# Side-chain changes in a minibinder against a MYB52-like transcription factor

The starting design was a helical minibinder of 76 residues, modelled against the transcription factor MYB52-like from Pentapetalae.

Target sequence: MCTRGHWRPSEDEKLRELVEQYGPHNWNAIAEKLQGRSGKSCRLRWFNQLDPRINRSPFTEEEEERLLASHRIHGNRWSVIARLFPGRTDNAVKNHWHVIMARRSRESRI

Starting binder: SGEAYWYAYRVAKIIEDEPGISDDELERILAELLAELSDDEVREILRIFLEDEDDPVIRRRAIRVLRRILRRRAAQ

Its first helix lay across the target, with Tyr5 on the target's Pro24 and His25, Tyr9 on Arg43 and Phe47, and Ile14 on Ser79 and Val80. The adjoining loop and second helix presented acidic side chains to the target's Arg77 and Arg83.

All structures and binding effects here are model predictions, and experiments might show otherwise. Each design was compared with the working design, the best one up to that point.

## Lysines in place of Glu3 and Glu18

The binder's Glu3 grazed the target's Arg53, while its loop residue Glu18 lay against Arg77 and Val80 and formed a salt bridge with Arg77. With lysine at both positions, the design ranked worse and had no reliable pose. Repulsion from Arg77 was a plausible cause, though this design could not separate the two changes.

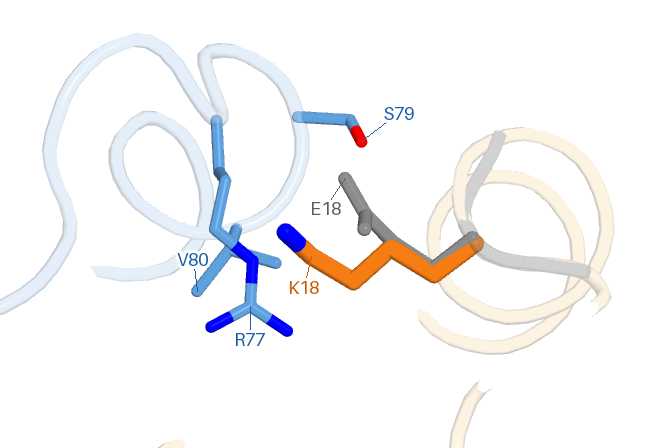
Lysine in place of Glu18, overlaid on the earlier pose near the target's Arg77, Ser79 and Val80, with the old side chain gray, the new orange and target residues blue. Here and below, any dashes link polar atoms that lie close in one sampled model; the discussion ignores those that don't recur across predictions.

## Methionine in place of Ile21

Ile21, in the same binder loop, only brushed the target's Arg77. With methionine, the modelled interaction got stronger, and this became the working design. Met21 lightly touched Val80 as well as Arg77, perhaps because its longer, flexible chain reached further, but such faint contacts offered only a partial explanation.

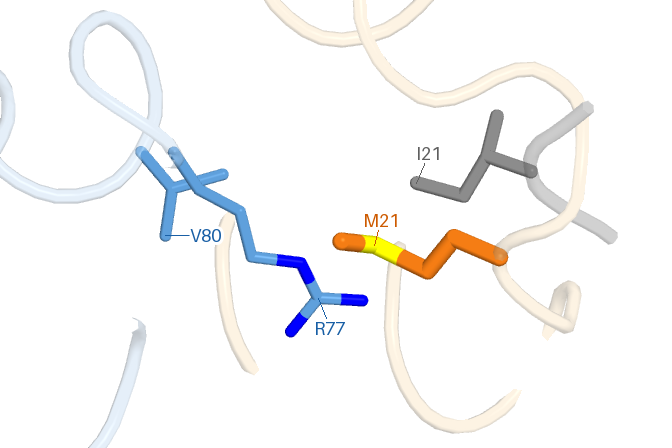
Methionine in place of Ile21, with the target's Arg77 and Val80.

## Glutamate in place of Tyr9

The ring of the binder's Tyr9 rested on the target's Arg43 and Phe47. Glutamate was predicted to diminish binding, and the pose became uncertain. A carboxylate might pair with arginine, but probably could not replace the ring's broad contact.

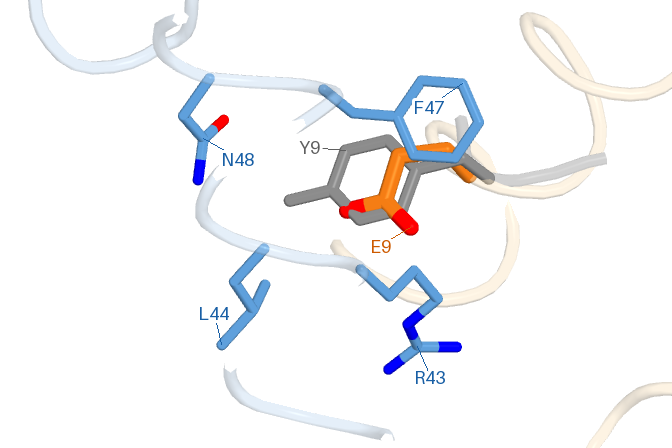
Glutamate in place of Tyr9, with the target's Arg43, Leu44, Phe47 and Asn48.

## Arginine in place of Lys13

Lys13, in the binder's first helix, formed a salt bridge with the target's Asp90. Arginine kept the charge, and computed binding went down. The bridge survived, but the binder's Glu18 lost contact with the target's Val80, suggesting that the bulkier group disturbed the fit nearby.

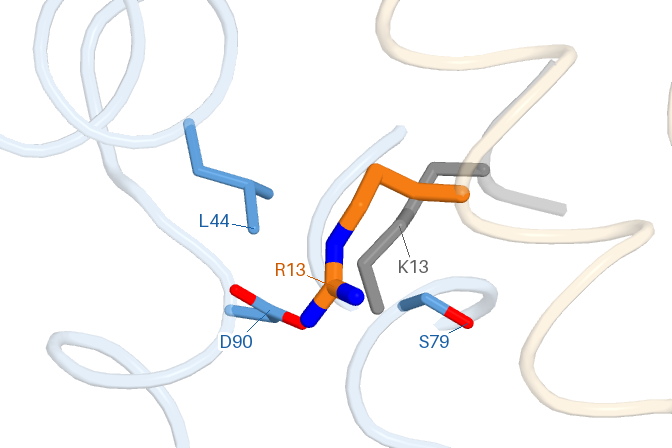
Arginine in place of Lys13, with the target's Leu44, Ser79 and Asp90.

## Leucine in place of Ile14

The binder's Ile14 nestled against the target's Ser79 and Val80. Its isomer leucine ranked about the same and was not adopted. Leu14 covered the same patch, although the binder's Glu16, Glu53 and Asp54 lost their polar links to the target's Lys40, Arg43 and Asn28. Those links apparently contributed little.

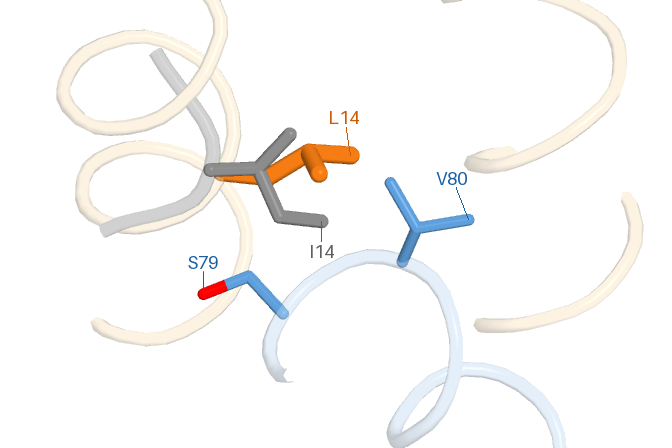
Leucine in place of Ile14, with the target's Ser79 and Val80.

## Proline in place of Ile29

Ile29, in the binder's second helix, leaned on the target's Val80 and Arg83. With proline, the design ranked far worse and found no dependable pose. Proline lacks a backbone amide hydrogen, so it probably distorted the helix as well as removing hydrophobic contact.

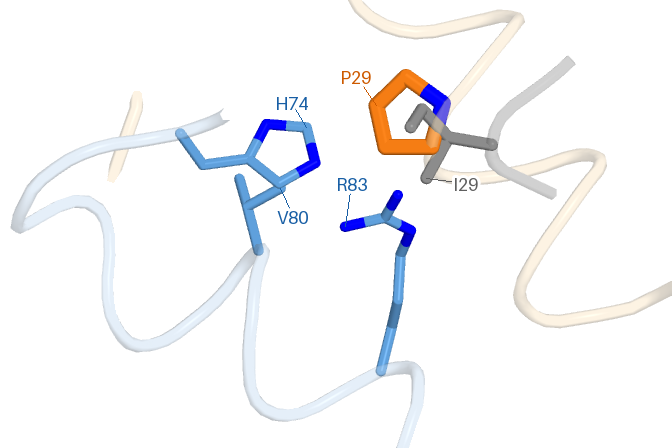
Proline in place of Ile29, with the target's His74, Val80 and Arg83.

## Aspartate in place of Tyr9

Aspartate replaced the binder ring that lay on the target's Arg43 and Phe47. The modelled interaction got much weaker, and the binder could not be placed reliably. Shorter than glutamate and less suited to a helix, aspartate presumably filled this site even more poorly.

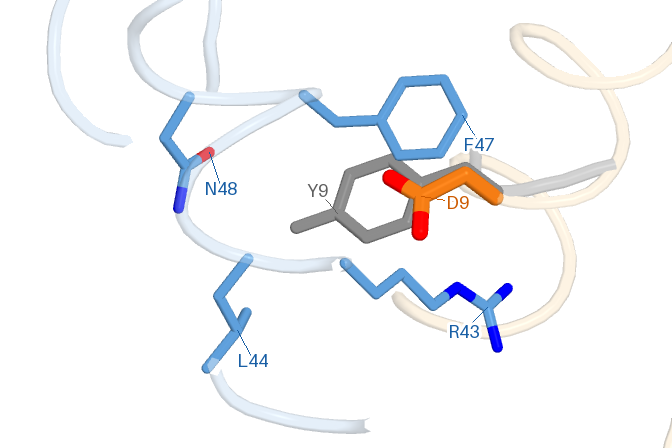
Aspartate in place of Tyr9, overlaid on the earlier pose near the target's Arg43, Leu44, Phe47 and Asn48.

## Glutamate in place of Asp17

The binder's Asp17 touched and hydrogen-bonded to the target's Ser79, close to the like-charged Asp90. Lengthening it to glutamate was expected to reduce affinity sharply, and left the pose unresolved. The extra methylene may have spoiled the hydrogen bond or pushed the charge toward Asp90.

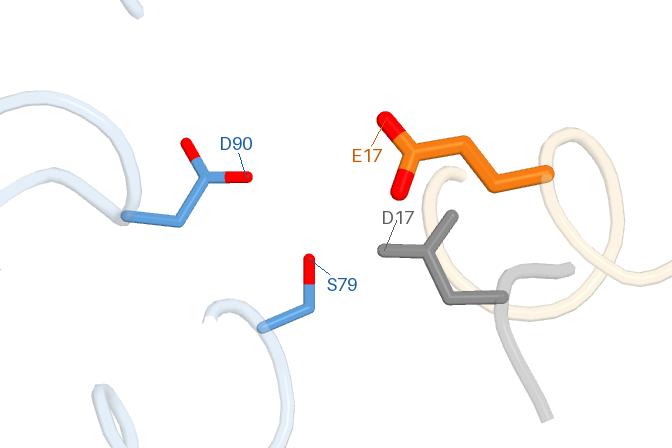
Glutamate in place of Asp17, with the target's Ser79 and Asp90.

## Valine in place of Arg10, methionine in place of Lys13

The binder's Arg10 touched the target's Ala82 and hydrogen-bonded to the backbone of Arg88, while Lys13 paired with Asp90. With both changed, computed binding went down steeply and no trustworthy pose emerged. Neither nonpolar side chain could supply those polar bonds, but their separate effects remained unknown.

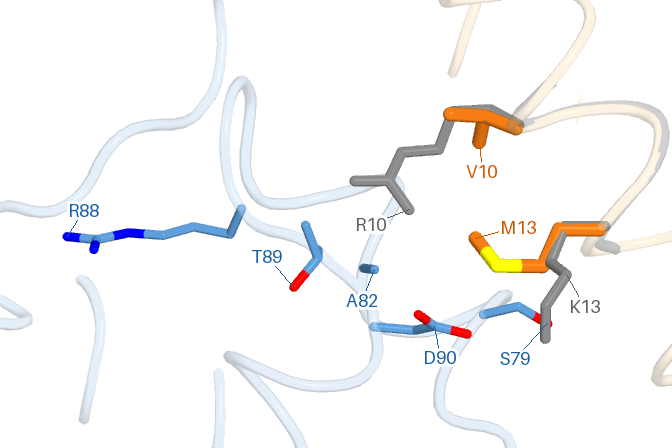
Valine and methionine in place of Arg10 and Lys13, overlaid on the earlier pose near the target's Ser79, Ala82, Arg88, Thr89 and Asp90.

## Asparagine in place of Ile14

Asparagine brought a polar amide to the binder position covering the target's Ser79 and Val80. The design ranked far worse, without a settled pose. Since leucine had been tolerated, the patch seemed to need hydrophobic character more than one exact shape.

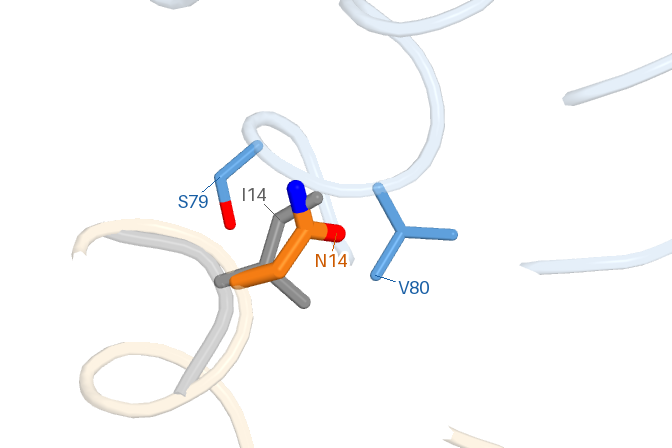
Asparagine in place of Ile14, overlaid on the earlier pose near the target's Ser79 and Val80.

## Tryptophan in place of Glu32

Glu32, in the binder's second helix, made a salt bridge with the target's Arg83. Tryptophan was predicted to diminish binding greatly, and the pose was left in doubt. An indole can stack on arginine, but here that probably could not repay the lost charge pairing.

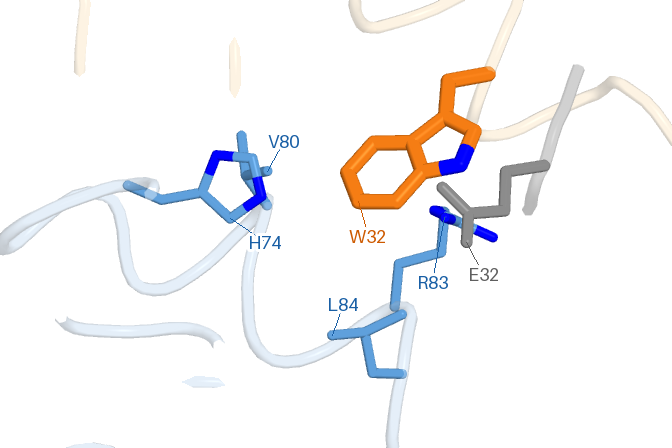
Tryptophan in place of Glu32, with the target's His74, Val80, Arg83 and Leu84.

## Tryptophan in place of Tyr9, tyrosine in place of Arg10

The binder's Tyr9 lay on the target's Arg43 and Phe47, and Arg10 reached Ala82 and the Arg88 backbone. With both changes, the modelled interaction got much weaker and lacked a clear pose. The larger rings may have crowded the interface, though neither could be singled out.

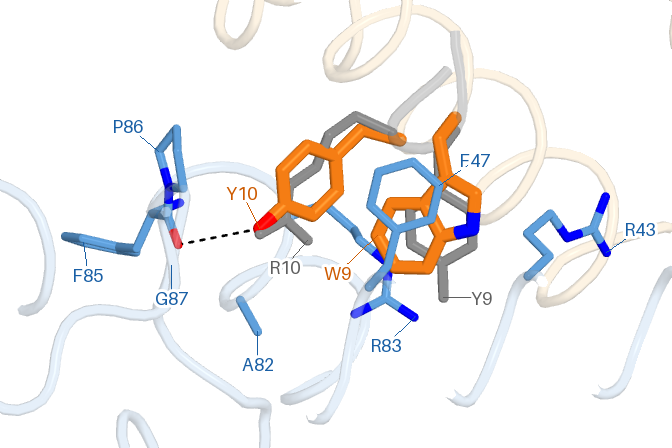
Tryptophan and tyrosine in place of Tyr9 and Arg10, with the target's Arg43, Phe47, Ala82, Arg83, Phe85, Pro86 and Gly87.

## Aspartate in place of Glu3, arginine in place of Glu18

The binder's Glu3 skimmed the target's Arg53, and Glu18 met Arg77 and Val80. Together the changes ranked far worse, yielding no credible pose. A positive charge facing Arg77 was again the likelier cause, although aspartate's share was untested.

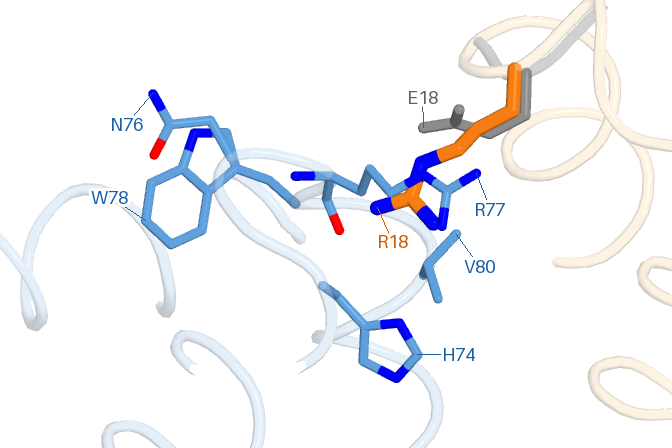
Arginine in place of Glu18, overlaid on the earlier pose near the target's His74, Asn76, Arg77, Trp78 and Val80.

## Leucine in place of Tyr5, aspartate in place of Arg10

The binder's Tyr5 sat on the target's Pro24 and His25, while Arg10 contacted Ala82 and the Arg88 backbone. This pair of changes was expected to reduce affinity greatly, and placement became unreliable. Losing the ring, reversing the charge, or both could have been responsible.

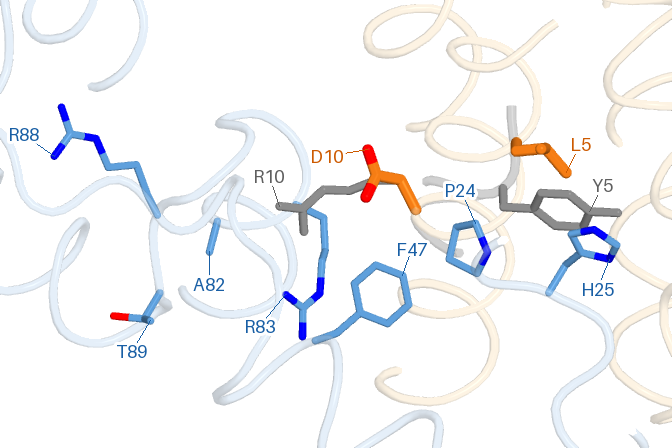
Leucine and aspartate in place of Tyr5 and Arg10, with the target's Pro24, His25, Phe47, Ala82, Arg83, Arg88 and Thr89.

## Asparagine in place of Glu18

Asparagine alone replaced the binder glutamate that touched the target's Val80 and paired with Arg77. Computed binding went down sharply, with no firm pose. Even a neutral side chain was costly, suggesting that glutamate's charge and reach mattered, beyond merely avoiding repulsion.

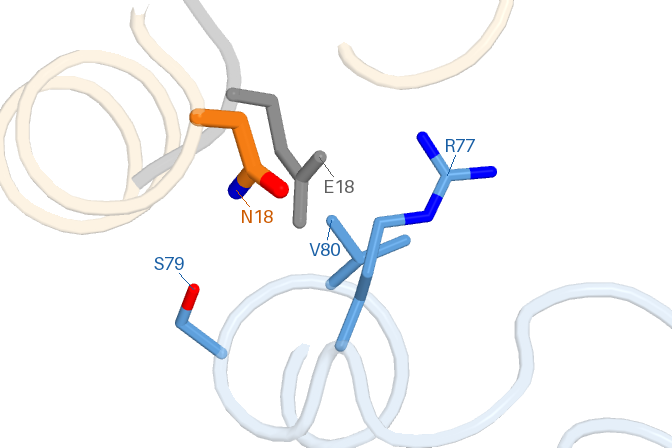
Asparagine in place of Glu18, with the target's Arg77, Ser79 and Val80.

## Alanine in place of Val11, valine in place of Ile58

Neither Val11, in the binder's first helix, nor Ile58, in its fourth, consistently touched the target. The smaller pair was predicted to boost binding and entered the working design. Both stayed clear of the target, but the binder's Tyr5 gained contact with the target's Phe47, while Arg10 and Glu16 lost their bonds to the target's Arg88 and Lys40. The helices may have settled differently through either change or both.

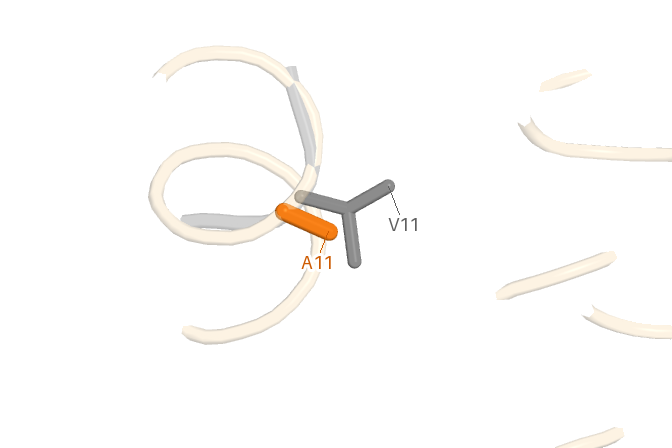
Alanine in place of Val11, with no target residue near enough to draw.

## Alanine in place of Glu41

Glu41, in the binder's third helix, had no lasting contact with the target. With alanine, the modelled interaction got much stronger, and the change was carried forward. Ala41 also lay away from the target, so contacts did not explain the gain. Alanine's preference for helices may have steadied the fold.

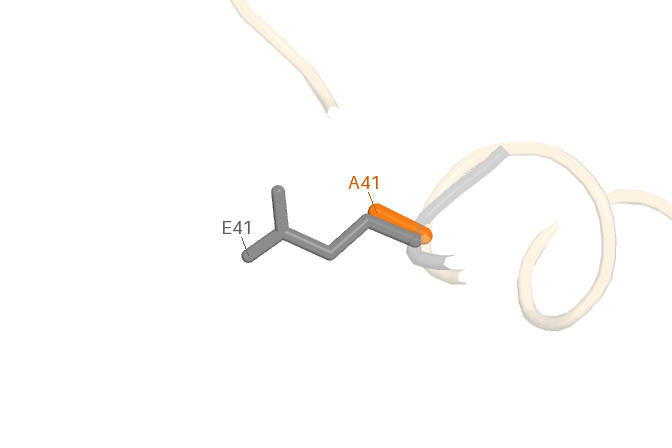
Alanine in place of Glu41, with no target residue near enough to draw.

## Asparagine in place of Tyr5

The binder's Tyr5 now spanned the target's Pro24, His25 and Phe47. With asparagine, the design ranked far worse. Asn5 kept only Pro24, and the binder's Trp6 shifted from the target's Asp51, Ile54 and Gly87 onto Phe47. The binder's Arg10 and Asp17 gained contact with the target's Ala82 and Ser79, without making up the loss. The tyrosine ring probably helped seat the helix.

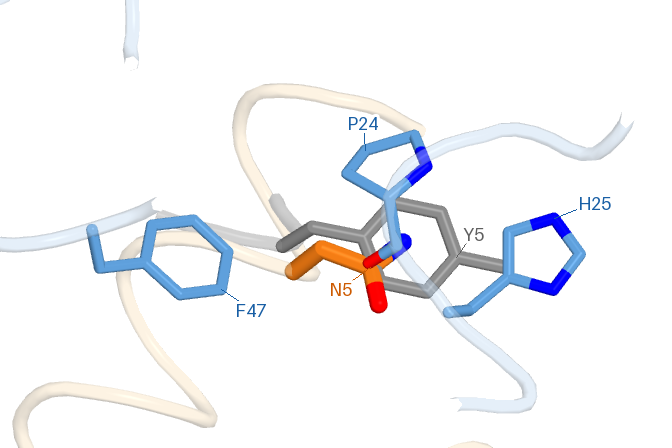
Asparagine in place of Tyr5, with the target's Pro24, His25 and Phe47.

## Lysine in place of Glu3

The binder's Glu3, glancing off the target's Arg53, was changed alone. Computed binding stayed about level, and the working design was unchanged. Lys3 made the same marginal contact. Although the background now differed, this pointed to Lys18 as the likely liability in the earlier lysine pair.

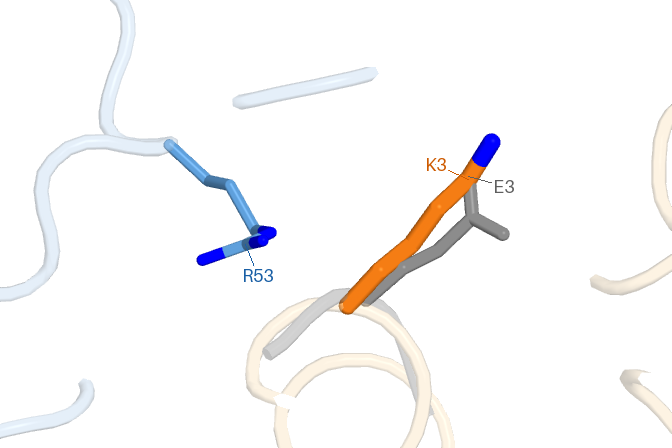
Lysine in place of Glu3, with the target's Arg53.

## The final design

The best design combined Ala11, Met21, Ala41 and Val58. It ranked far better than the start, with a confidently predicted interface.

Final binder: SGEAYWYAYRAAKIIEDEPGMSDDELERILAELLAELSDDAVREILRIFLEDEDDPVVRRRAIRVLRRILRRRAAQ

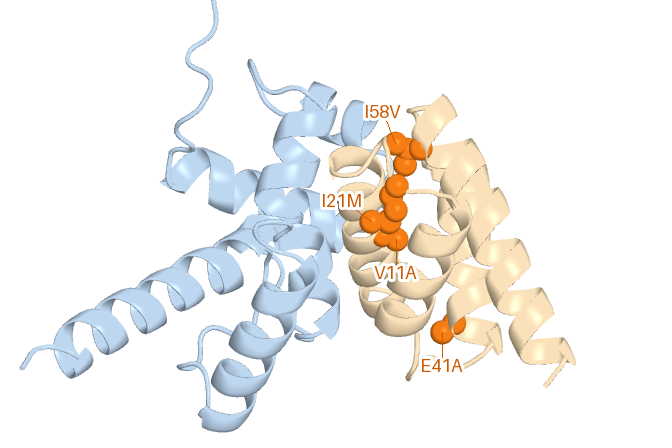
The final complex, with the target pale blue, the binder pale orange and the side chains differing from the start as orange spheres.

## What the target wanted

The predictions favored tyrosines at binder positions 5 and 9, around the target's Phe47, with Trp6, never varied, alongside. They favored isoleucine or leucine at 14 and isoleucine at 29, both on the target's Val80. The preferred polar pairings were the binder's Lys13 with the target's Asp90, Asp17 with Ser79, Glu18 with Arg77, and Glu32 with Arg83.

They disfavored small polar or acidic replacements for the tyrosines, asparagine at 14, proline at 29, and loss of either of those glutamates. Even charge-preserving changes at 13 and 17 lowered computed binding. The predicted gains came from the rim and from outside the interface, with the main contact residues left in place.